# Designing a minibinder against TssJ

A phenylalanine on a helix marks this binding site on TssJ, a type VI secretion system lipoprotein from Tistrella. The starting binder is a helical protein of 64 residues.

Target sequence: MAIVAISLALPLQACSDRPVSDLIGTADRLFSLRFGDSAPDEAEIAILAHKDANPDAEGRASPVVLRFFQLSQPGAFQQADYFALNENPRGVLGGTLIDQGELVMAPGSSRELVFSADQRTRAIGVVAGFRDIDEARWRSLIEVDPYDLEPLQVVIDGTDVTIGLKPED

Starting binder: MEEVKKEYVELYKEYMALPNKGKPPEKMMKRYKELVKELDPESFYLLHNRYAGDLEKKDEYLKQ

This is the structural model for those sequences.
């Protein structure tokens, strides 16, 4: 009869919901590693997970892992199989892979991060690790200019992930 | 839950043993979908996302 709520300490210590306006001091960064020279530009990326994000079999929303890729060319990313990419992104993307990052989004949450691009970067790819991959739009990509980065937005809505230019305020 | 986690790791091993790792065979996809429905959120995050591509870490998790 008694239900003991065992609080499992699972939270990742690196997560922060700080606004991008606080960026330089303790800014959340989407990419932490570069393979080449740093790009000259930085921009915002806003990430919004709708309350219905990543539903399970009973239709309940659940947290979703997003993986981000800086790419010198989009082709390998757009042709990749989900499971091959998830298990071996370096093998699948080969020399087009410049950098990668990961974060978790709870349903109904939003985050604003800062990113900078490598001078070779021509596209940003995003992959969502949805529970239901067969019916999901689990991948999206936007082409970018690393010397003229524009603010970006990622939206998770049900089993769809999209990346595009951030709408003007 | 322990049995579901073990079956997930066994299915992962079957996938990784394929000569050309592309889209999983339909039978494997069907089994994968059934297992994902049964995994709790923590197990799915660890086995599918956190320990992607890392059999040693998946095996360590199973031994808890």
């Amino acid at each position: 009869m008694a239900i003991v709520a065992i609080s499992l300490a699972l939270p990742l210590q690196a997560c922060s919901d700080r606004p991008v306006s606080d960026l330089i001091g303790t800014a959340d960064r989407l990419f932490s590693l570069r393979f080449g020279d740093s790009a000259p530009d930085e921009a915002e990326i806003a990430i919004l997970a709708h309350k219905d994000a990543n539903p399970d079999a009973e239709g309940r929303a659940s947290p979703v892992v997003l993986r981000f890729f800086q790419l010198s060319q989009p082709g390998a990313f757009q042709q990749a199989d989900y499971f091959a990419l998830n298990e071996n992104p370096r093998g699948v993307l080969g020399g087009t892979l410049i950098d990668q990052g990961e974060l978790v989004m709870a349903p109904g949450s939003s985050r604003e991060l800062v990113f900078s691009a490598d001078q070779r970067t021509r596209a940003i790819g995003v992959v969502a690790g949805f529970r239901d991959i067969d019916e999901a739009r689990w991948r999206s990509l936007i082409e970018v200019d690393p010397y003229d980065l524009e603010p970006l937005q990622v939206v998770i809505d049900g089993t769809d992930v999209t990346i595009g230019l951030k709408p003007e305020d | 839950m322990e049995e579901v986690k073990k079956e997930y790791v066994e299915l992962y091993k079957e996938y990784m043993a394929l000569p050309n790792k592309g889209k999983p065979p339909e039978k494997m996809m069907k089994r994968y979908k059934e297992l994902v429905k049964e995994l709790d959120p923590e197990s799915f995050y660890l086995l599918h996302n956190r320990y992607a591509g890392d059999l040693e870490k998946k095996d360590e998790y199973l031994k808890q």

That phenylalanine is the target's Phe83, and the binder initially surrounds it with Tyr15, Pro24, Met29 and Tyr32. Every structure and outcome here comes from computation, with nothing measured at the bench. Each trial alters the running best, and its replacements carry forward only if the prediction improves.

Trial 1. What do two larger side chains, Y15W and V36I, do for the binder? Tyr15, in helix 1, rests on target Phe83 and hydrogen-bonds to the backbone of target Ala84. Val36, in helix 2, meets target Arg131 through packing and a backbone hydrogen bond. Result: The modelled interface deteriorates. Trp15 touches target Phe83, Ala84 and Glu87 but loses the hydrogen bond, while Ile36 adds contact with Phe83. Extra bulk may not make up for the lost bond, though neither replacement is tested alone.

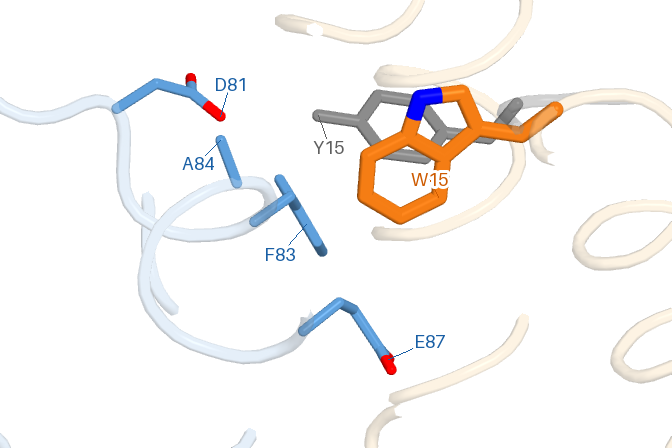
Y15W near target Asp81, Phe83, Ala84 and Glu87, with the old side chain gray, the new one orange and target residues blue. Only one of the repeated predictions is pictured each time, with dashes for its possible hydrogen bonds; the text counts only contacts that most of the models share.

Trial 2. How much do the loop replacements K21N and D40W matter? Binder Lys21 only grazes target Ala84, and binder Asp40 only grazes target Arg131. Result: The predicted effect is strongly negative. The binder can no longer be placed with confidence. Such light contacts do not explain this, and either replacement might disturb the shape of its loop.

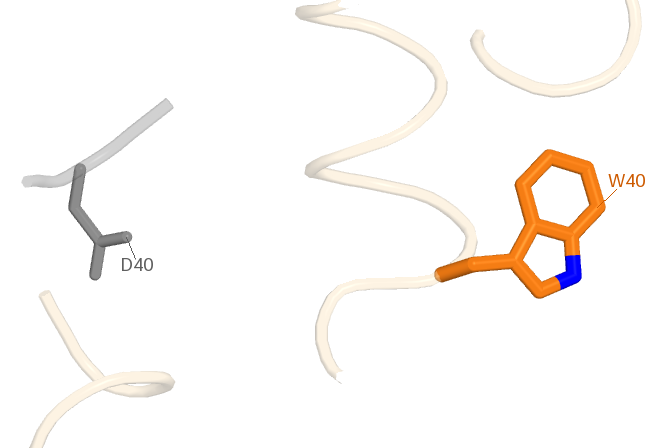
D40W, laid onto the earlier design's pose, with no target residue close enough to draw.

Trial 3. Binder Pro24 sits in a loop against target Phe83. What happens when P24L offers that ring a leucine? Result: The variant comes out behind in the prediction. Leu24 still meets Phe83, but binder Met29 no longer does, and binder Tyr15 loses its hydrogen bond. Proline restricts the backbone, so it may help hold these neighbors in position.

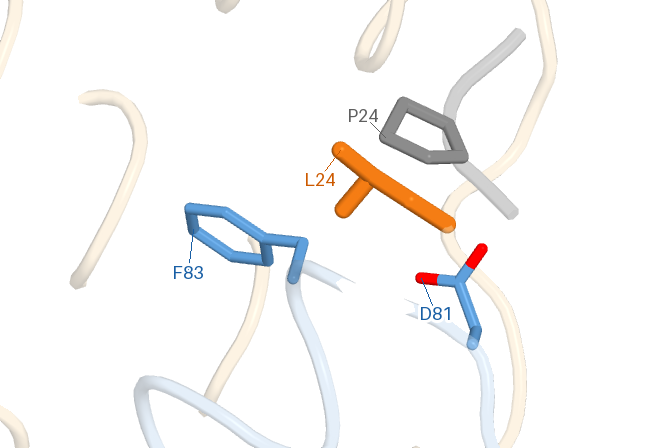
P24L beside target Asp81 and Phe83.

Trial 4. Tyr12, in binder helix 1, lies against target Glu87. What does Y12R bring by facing that acid with a positive charge? Result: The modelled interface deteriorates sharply. Arg12 does form a salt bridge with Glu87, and also touches target Phe83. An exposed charge pair must compete with water, and this one is perhaps worth less than a rigid tyrosine.

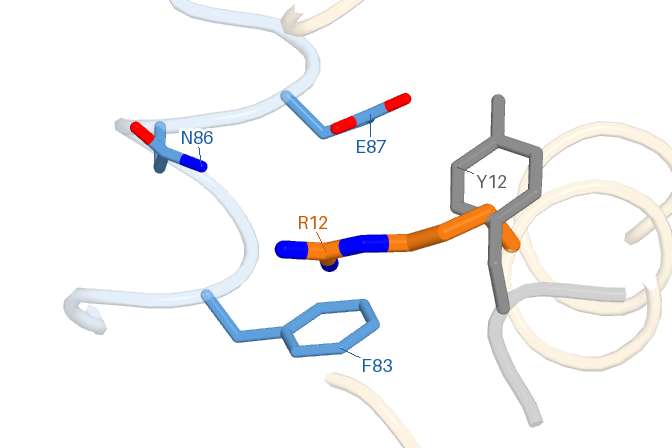
Y12R with target Phe83, Asn86 and Glu87.

Trial 5. Suppose the binder gains one acid and loses another, through Y32E and D40N? Tyr32, in helix 2, leans on target Phe83, while Asp40 skims target Arg131. Result: The predicted effect is negative. Glu32 still reaches Phe83 and Asn40 remains marginal, but the pose shifts and binder Tyr15 loses its hydrogen bond. A carboxylate is plausibly a poor partner for a phenyl ring, although the two replacements cannot be separated.

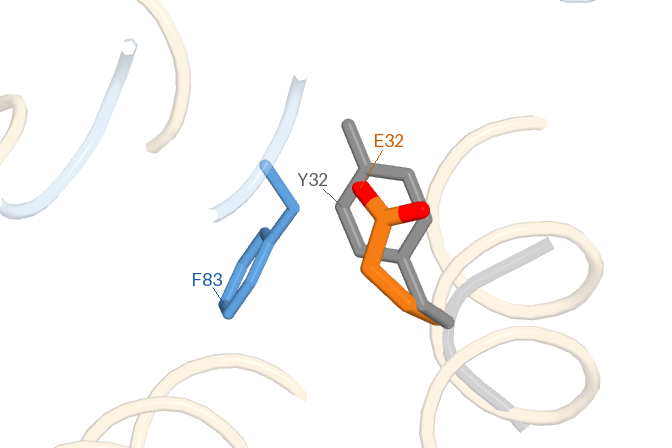
Y32E beside target Phe83, with the old binder laid onto the new pose.

Trial 6. In binder helix 3, Tyr45 covers Val65 on a target strand. How does the broader ring of Y45W fare? Result: It comes out behind in the prediction. Trp45 reaches both Val65 and Val104 of the target, so the contacts leave the loss unexplained. Touching more hydrophobic residues does not guarantee a better fit.

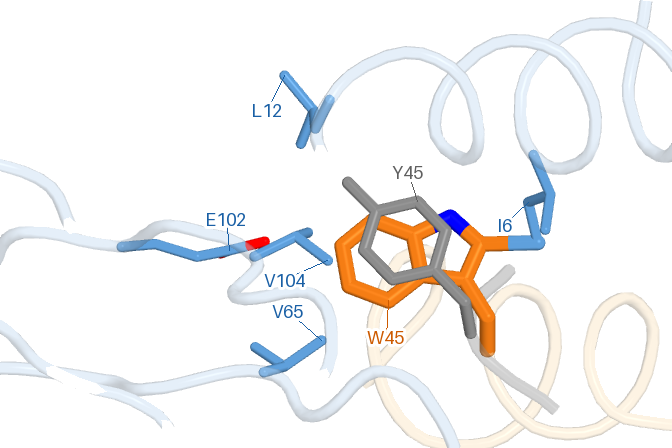
Y45W among target Ile6, Leu12, Val65, Glu102 and Val104.

Trial 7. Phe44, also in binder helix 3, lies along target Arg131. What follows from F44R? Result: The modelled interface deteriorates. Arg44 puts a positive charge beside another, the binder shifts, and its Val36 and Leu39 both lose their backbone hydrogen bonds to Arg131. Repulsion is a likely cause, where an aromatic face previously offered the arginine a favorable surface.

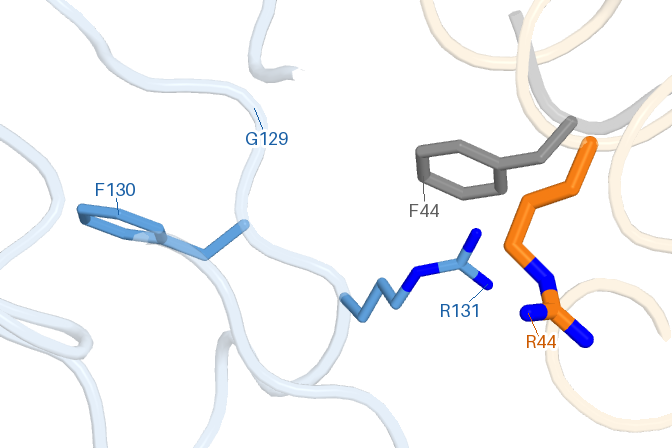
F44R near target Gly129, Phe130 and Arg131.

Trial 8. What about H48A together with E56R? His48, in binder helix 3, packs against and hydrogen-bonds to target Tyr82, and has a backbone hydrogen bond with target Asn86. Glu56, in binder helix 4, has no consistent partner on the target. Result: The pair comes out ahead in the prediction and becomes the running best. Ala48 keeps only the bond to Asn86, and Arg56 makes no lasting contact. A smaller residue may let helix 3 settle more comfortably, or the charge reversal may help indirectly; the trial cannot tell which.

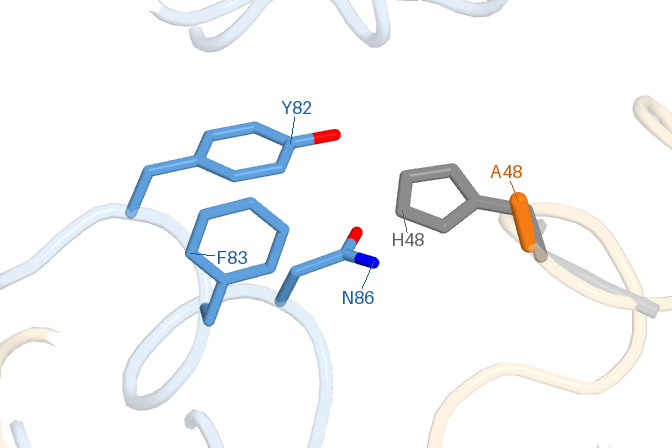
H48A with target Tyr82, Phe83 and Asn86.

Trial 9. Lys33, in binder helix 2, touches target Asp134 and forms a salt bridge with it. What does the uncharged replacement K33L do? Result: The predicted effect is severely negative, and no reliable pose emerges. Leucine cannot pair with a carboxylate, which suggests that this salt bridge helps anchor the helix.

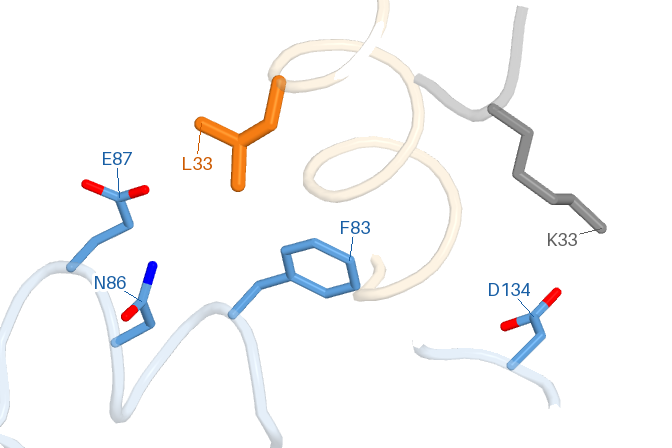
K33L, laid onto the earlier design's pose, with target Phe83, Asn86, Glu87 and Asp134.

Trial 10. Binder Gly53, in the loop after helix 3, has a backbone hydrogen bond with target Glu87. What if G53L gives it a side chain? Result: The variant falls far behind in the prediction, with its position on the target uncertain. Glycine allows turns and close approaches that other residues resist, and this loop probably depends on that freedom.

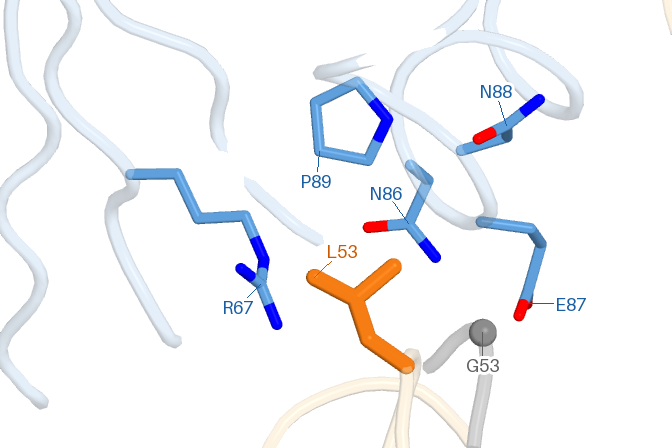
G53L near target Arg67, Asn86, Glu87, Asn88 and Pro89.

Trial 11. Y12F removes just the hydroxyl from binder Tyr12, which rests on target Glu87. Which way does that move the prediction? Result: The modelled interface deteriorates. Phe12 retains the contact, so the contacts offer no explanation. Taken with trial 4, this suggests that the position favors a ring with a polar tip.

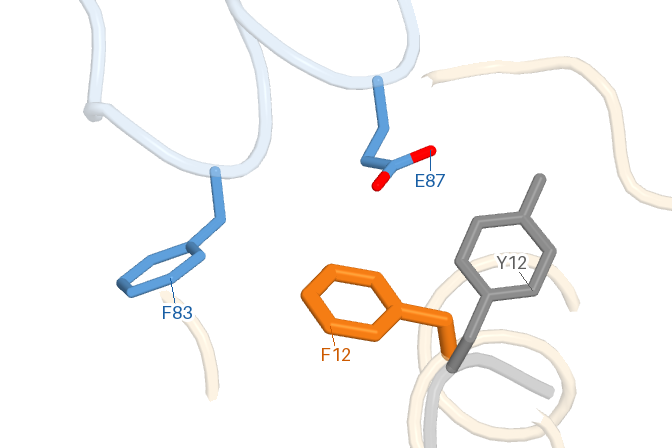
Y12F beside target Phe83 and Glu87.

Trial 12. Met29, in binder helix 2, is one of the residues around target Phe83. What happens when M29V shortens it? Result: The modelled interface improves, and Val29 joins Ala48 and Arg56 in the running best. The valine only brushes target Asp81, but the pose shifts. Binder Tyr8 gains a hydrogen bond to target Glu87, binder Leu11 reaches Phe83, and binder Tyr15 trades its bond to target Ala84 for packing. The benefit seems to come from this reseating, more than from anything valine touches.

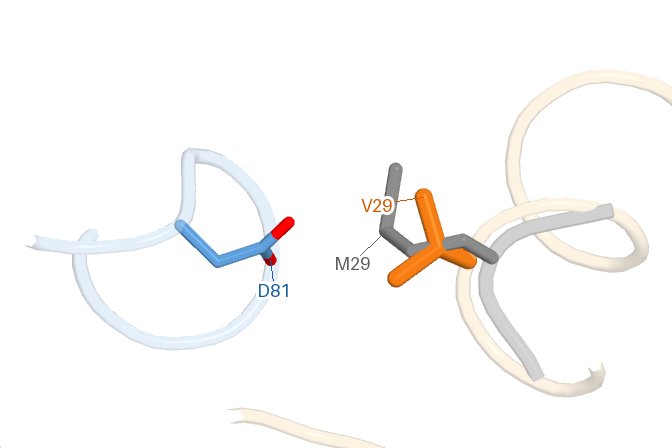
M29V beside target Asp81, with the old binder laid onto the new pose.

Trial 13. Asn49, in binder helix 3, contacts target Val65 and has a backbone hydrogen bond with target Arg67. How does another polar residue serve, in N49H? Result: The predicted effect is large and negative. His49 stays on Val65, but the bond to Arg67 disappears, as does the packing of binder Arg50 against Val65. The ring may be too bulky to reproduce the amide's fit against this strand.

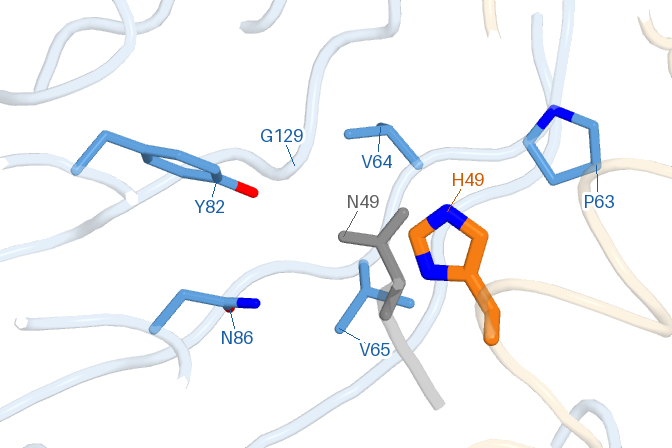
N49H among target Pro63, Val64, Val65, Tyr82, Asn86 and Gly129.

Trial 14. In the reseated binder, what comes of combining Y12R with G22A? Tyr12 still lies on target Glu87, and the loop residue Gly22 lightly touches target Ala84. Result: The combination comes out far behind in the prediction. Arg12 again pairs with Glu87, and Ala22 remains peripheral, but the pose moves and binder Asn49 loses its bond to target Arg67. Trial 4 makes the arginine the likelier cause, without clearing the alanine.

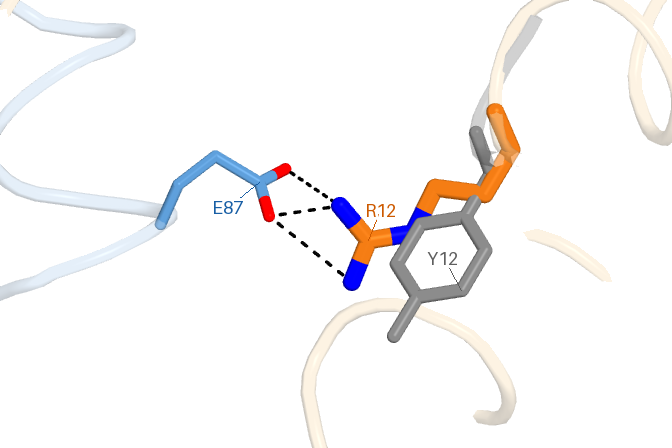
Y12R beside target Glu87, with the old binder laid onto the new pose.

Trial 15. Binder Asp40 scarcely reaches target Arg131 from its loop. What does D40Y do on its own? Result: The modelled interface deteriorates greatly, leaving no dependable placement. Aspartate often stabilizes the turn leading into a helix, so its role may lie within the binder. That would also fit trials 2 and 5, where it is replaced alongside other residues.

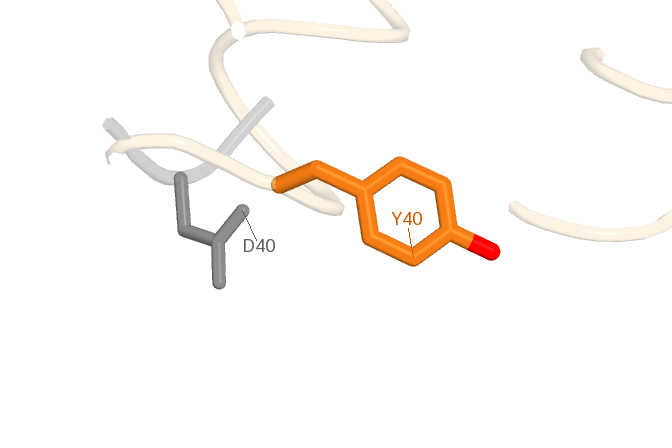
D40Y, laid onto the earlier design's pose, with no target residue near enough to show.

Trial 16. How does G53L behave when joined by K58Y? Both binder positions engage target Glu87, Gly53 through a backbone hydrogen bond and Lys58, in helix 4, through a salt bridge. Result: The predicted effect is strongly negative, and the binder finds no trustworthy pose. G53L alone does the same in trial 10, so we learn only that Tyr58 does not rescue it.

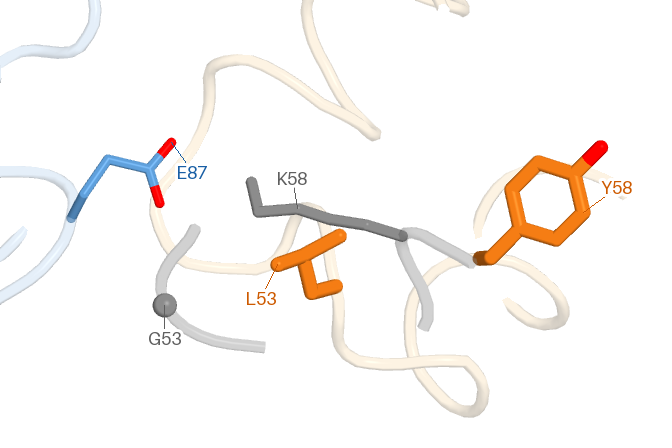
G53L and K58Y, laid onto the earlier design's pose, with target Glu87.

Trial 17. Binder Tyr15 now rests on target Phe83 and Ala84. What does the smaller ring of Y15H change? Result: The variant comes out ahead in the prediction, and His15 enters the running best. It touches Ala84 alone. Binder Leu11 also leaves Phe83, while binder Lys33 and Val36 gain contact with it. A compact ring may let helix 2 close in on the phenylalanine, a reading consistent with the setback for the tryptophan-bearing pair in trial 1.

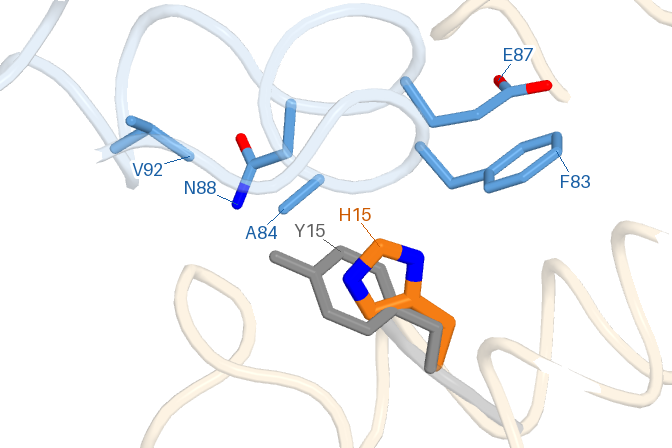
Y15H with target Phe83, Ala84, Glu87, Asn88 and Val92.

Trial 18. What if H15Y restores the tyrosine while R50K exchanges one positive residue for another? Binder His15 touches target Ala84. Arg50, in binder helix 3, lies across target Val65 and Val104 and forms a salt bridge with target Glu102. Result: The modelled interface deteriorates sharply. The contacts around Phe83 revert, and Lys50 holds no stable contact with the target. Undoing trial 17 probably explains part of the loss. The rest may reflect lysine's lack of the reach and flat, bonding-rich tip of arginine.

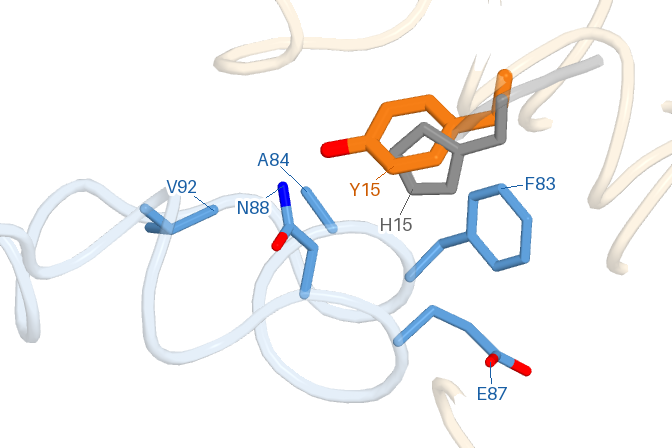
H15Y with target Phe83, Ala84, Glu87, Asn88 and Val92.

Trial 19. Binder Gly22 skims target Ala84, Asn88, Gly91 and Val92 from its loop. What does a small polar side chain contribute in G22S? Result: The prediction is essentially level, and the running best keeps its glycine. Ser22 likewise makes only glancing contacts, and binder Arg50 loses its contact with target Val104. This edge appears to have room for serine without rewarding it.

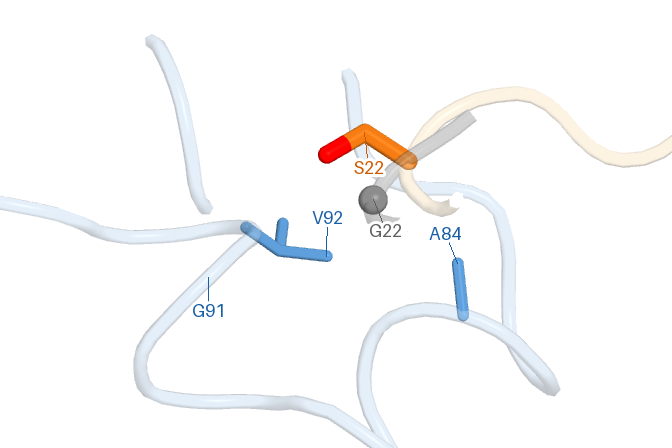
G22S near target Ala84, Gly91 and Val92.

The overall best design comes from trial 17 and carries Y15H, M29V, H48A and E56R. It comes out far ahead of the start in the prediction, and its interface is modelled with confidence.

Final binder: MEEVKKEYVELYKEHMALPNKGKPPEKMVKRYKELVKELDPESFYLLANRYAGDLRKKDEYLKQ

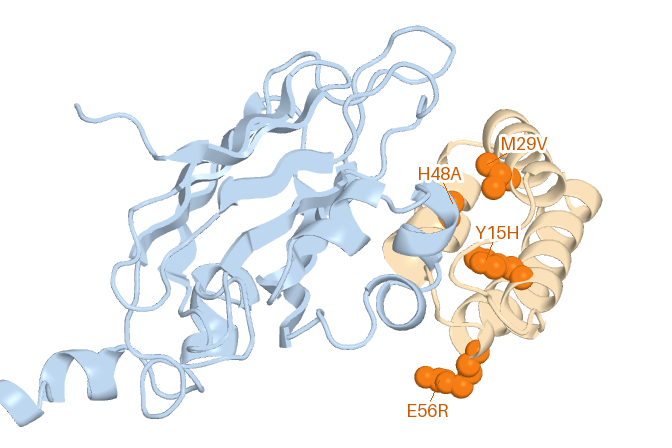
The whole final complex, with the target pale blue, the binder pale orange and the side chains that differ from the start as orange spheres.

So what does this target want from a binder? Around target Phe83 and Ala84, the predictions favor a compact histidine at binder position 15, valine at 29 and proline at 24, with binder Tyr32, Lys33 and Val36 against the phenyl ring. At target Glu87, they favor tyrosine at 12 and glycine at 53, accompanied by polar contacts from binder Tyr8 and Lys58.

Elsewhere, the predictions favor particular charge pairs: binder Lys33 with target Asp134, and probably binder Arg50 with target Glu102. Target Arg131 takes an aromatic neighbor at binder position 44, plus backbone hydrogen bonds. Along the target strands, binder Tyr45 and Asn49 are preferred, while Ala48 is supported only together with Arg56.

The predictions discourage arginine at binder positions 12 and 44, leucine at 33 and 53, larger rings at 45 and 49, and an aromatic in place of Asp40. Added bulk at this site can make more contacts yet a poorer modelled interface, and every predicted gain here includes a smaller side chain.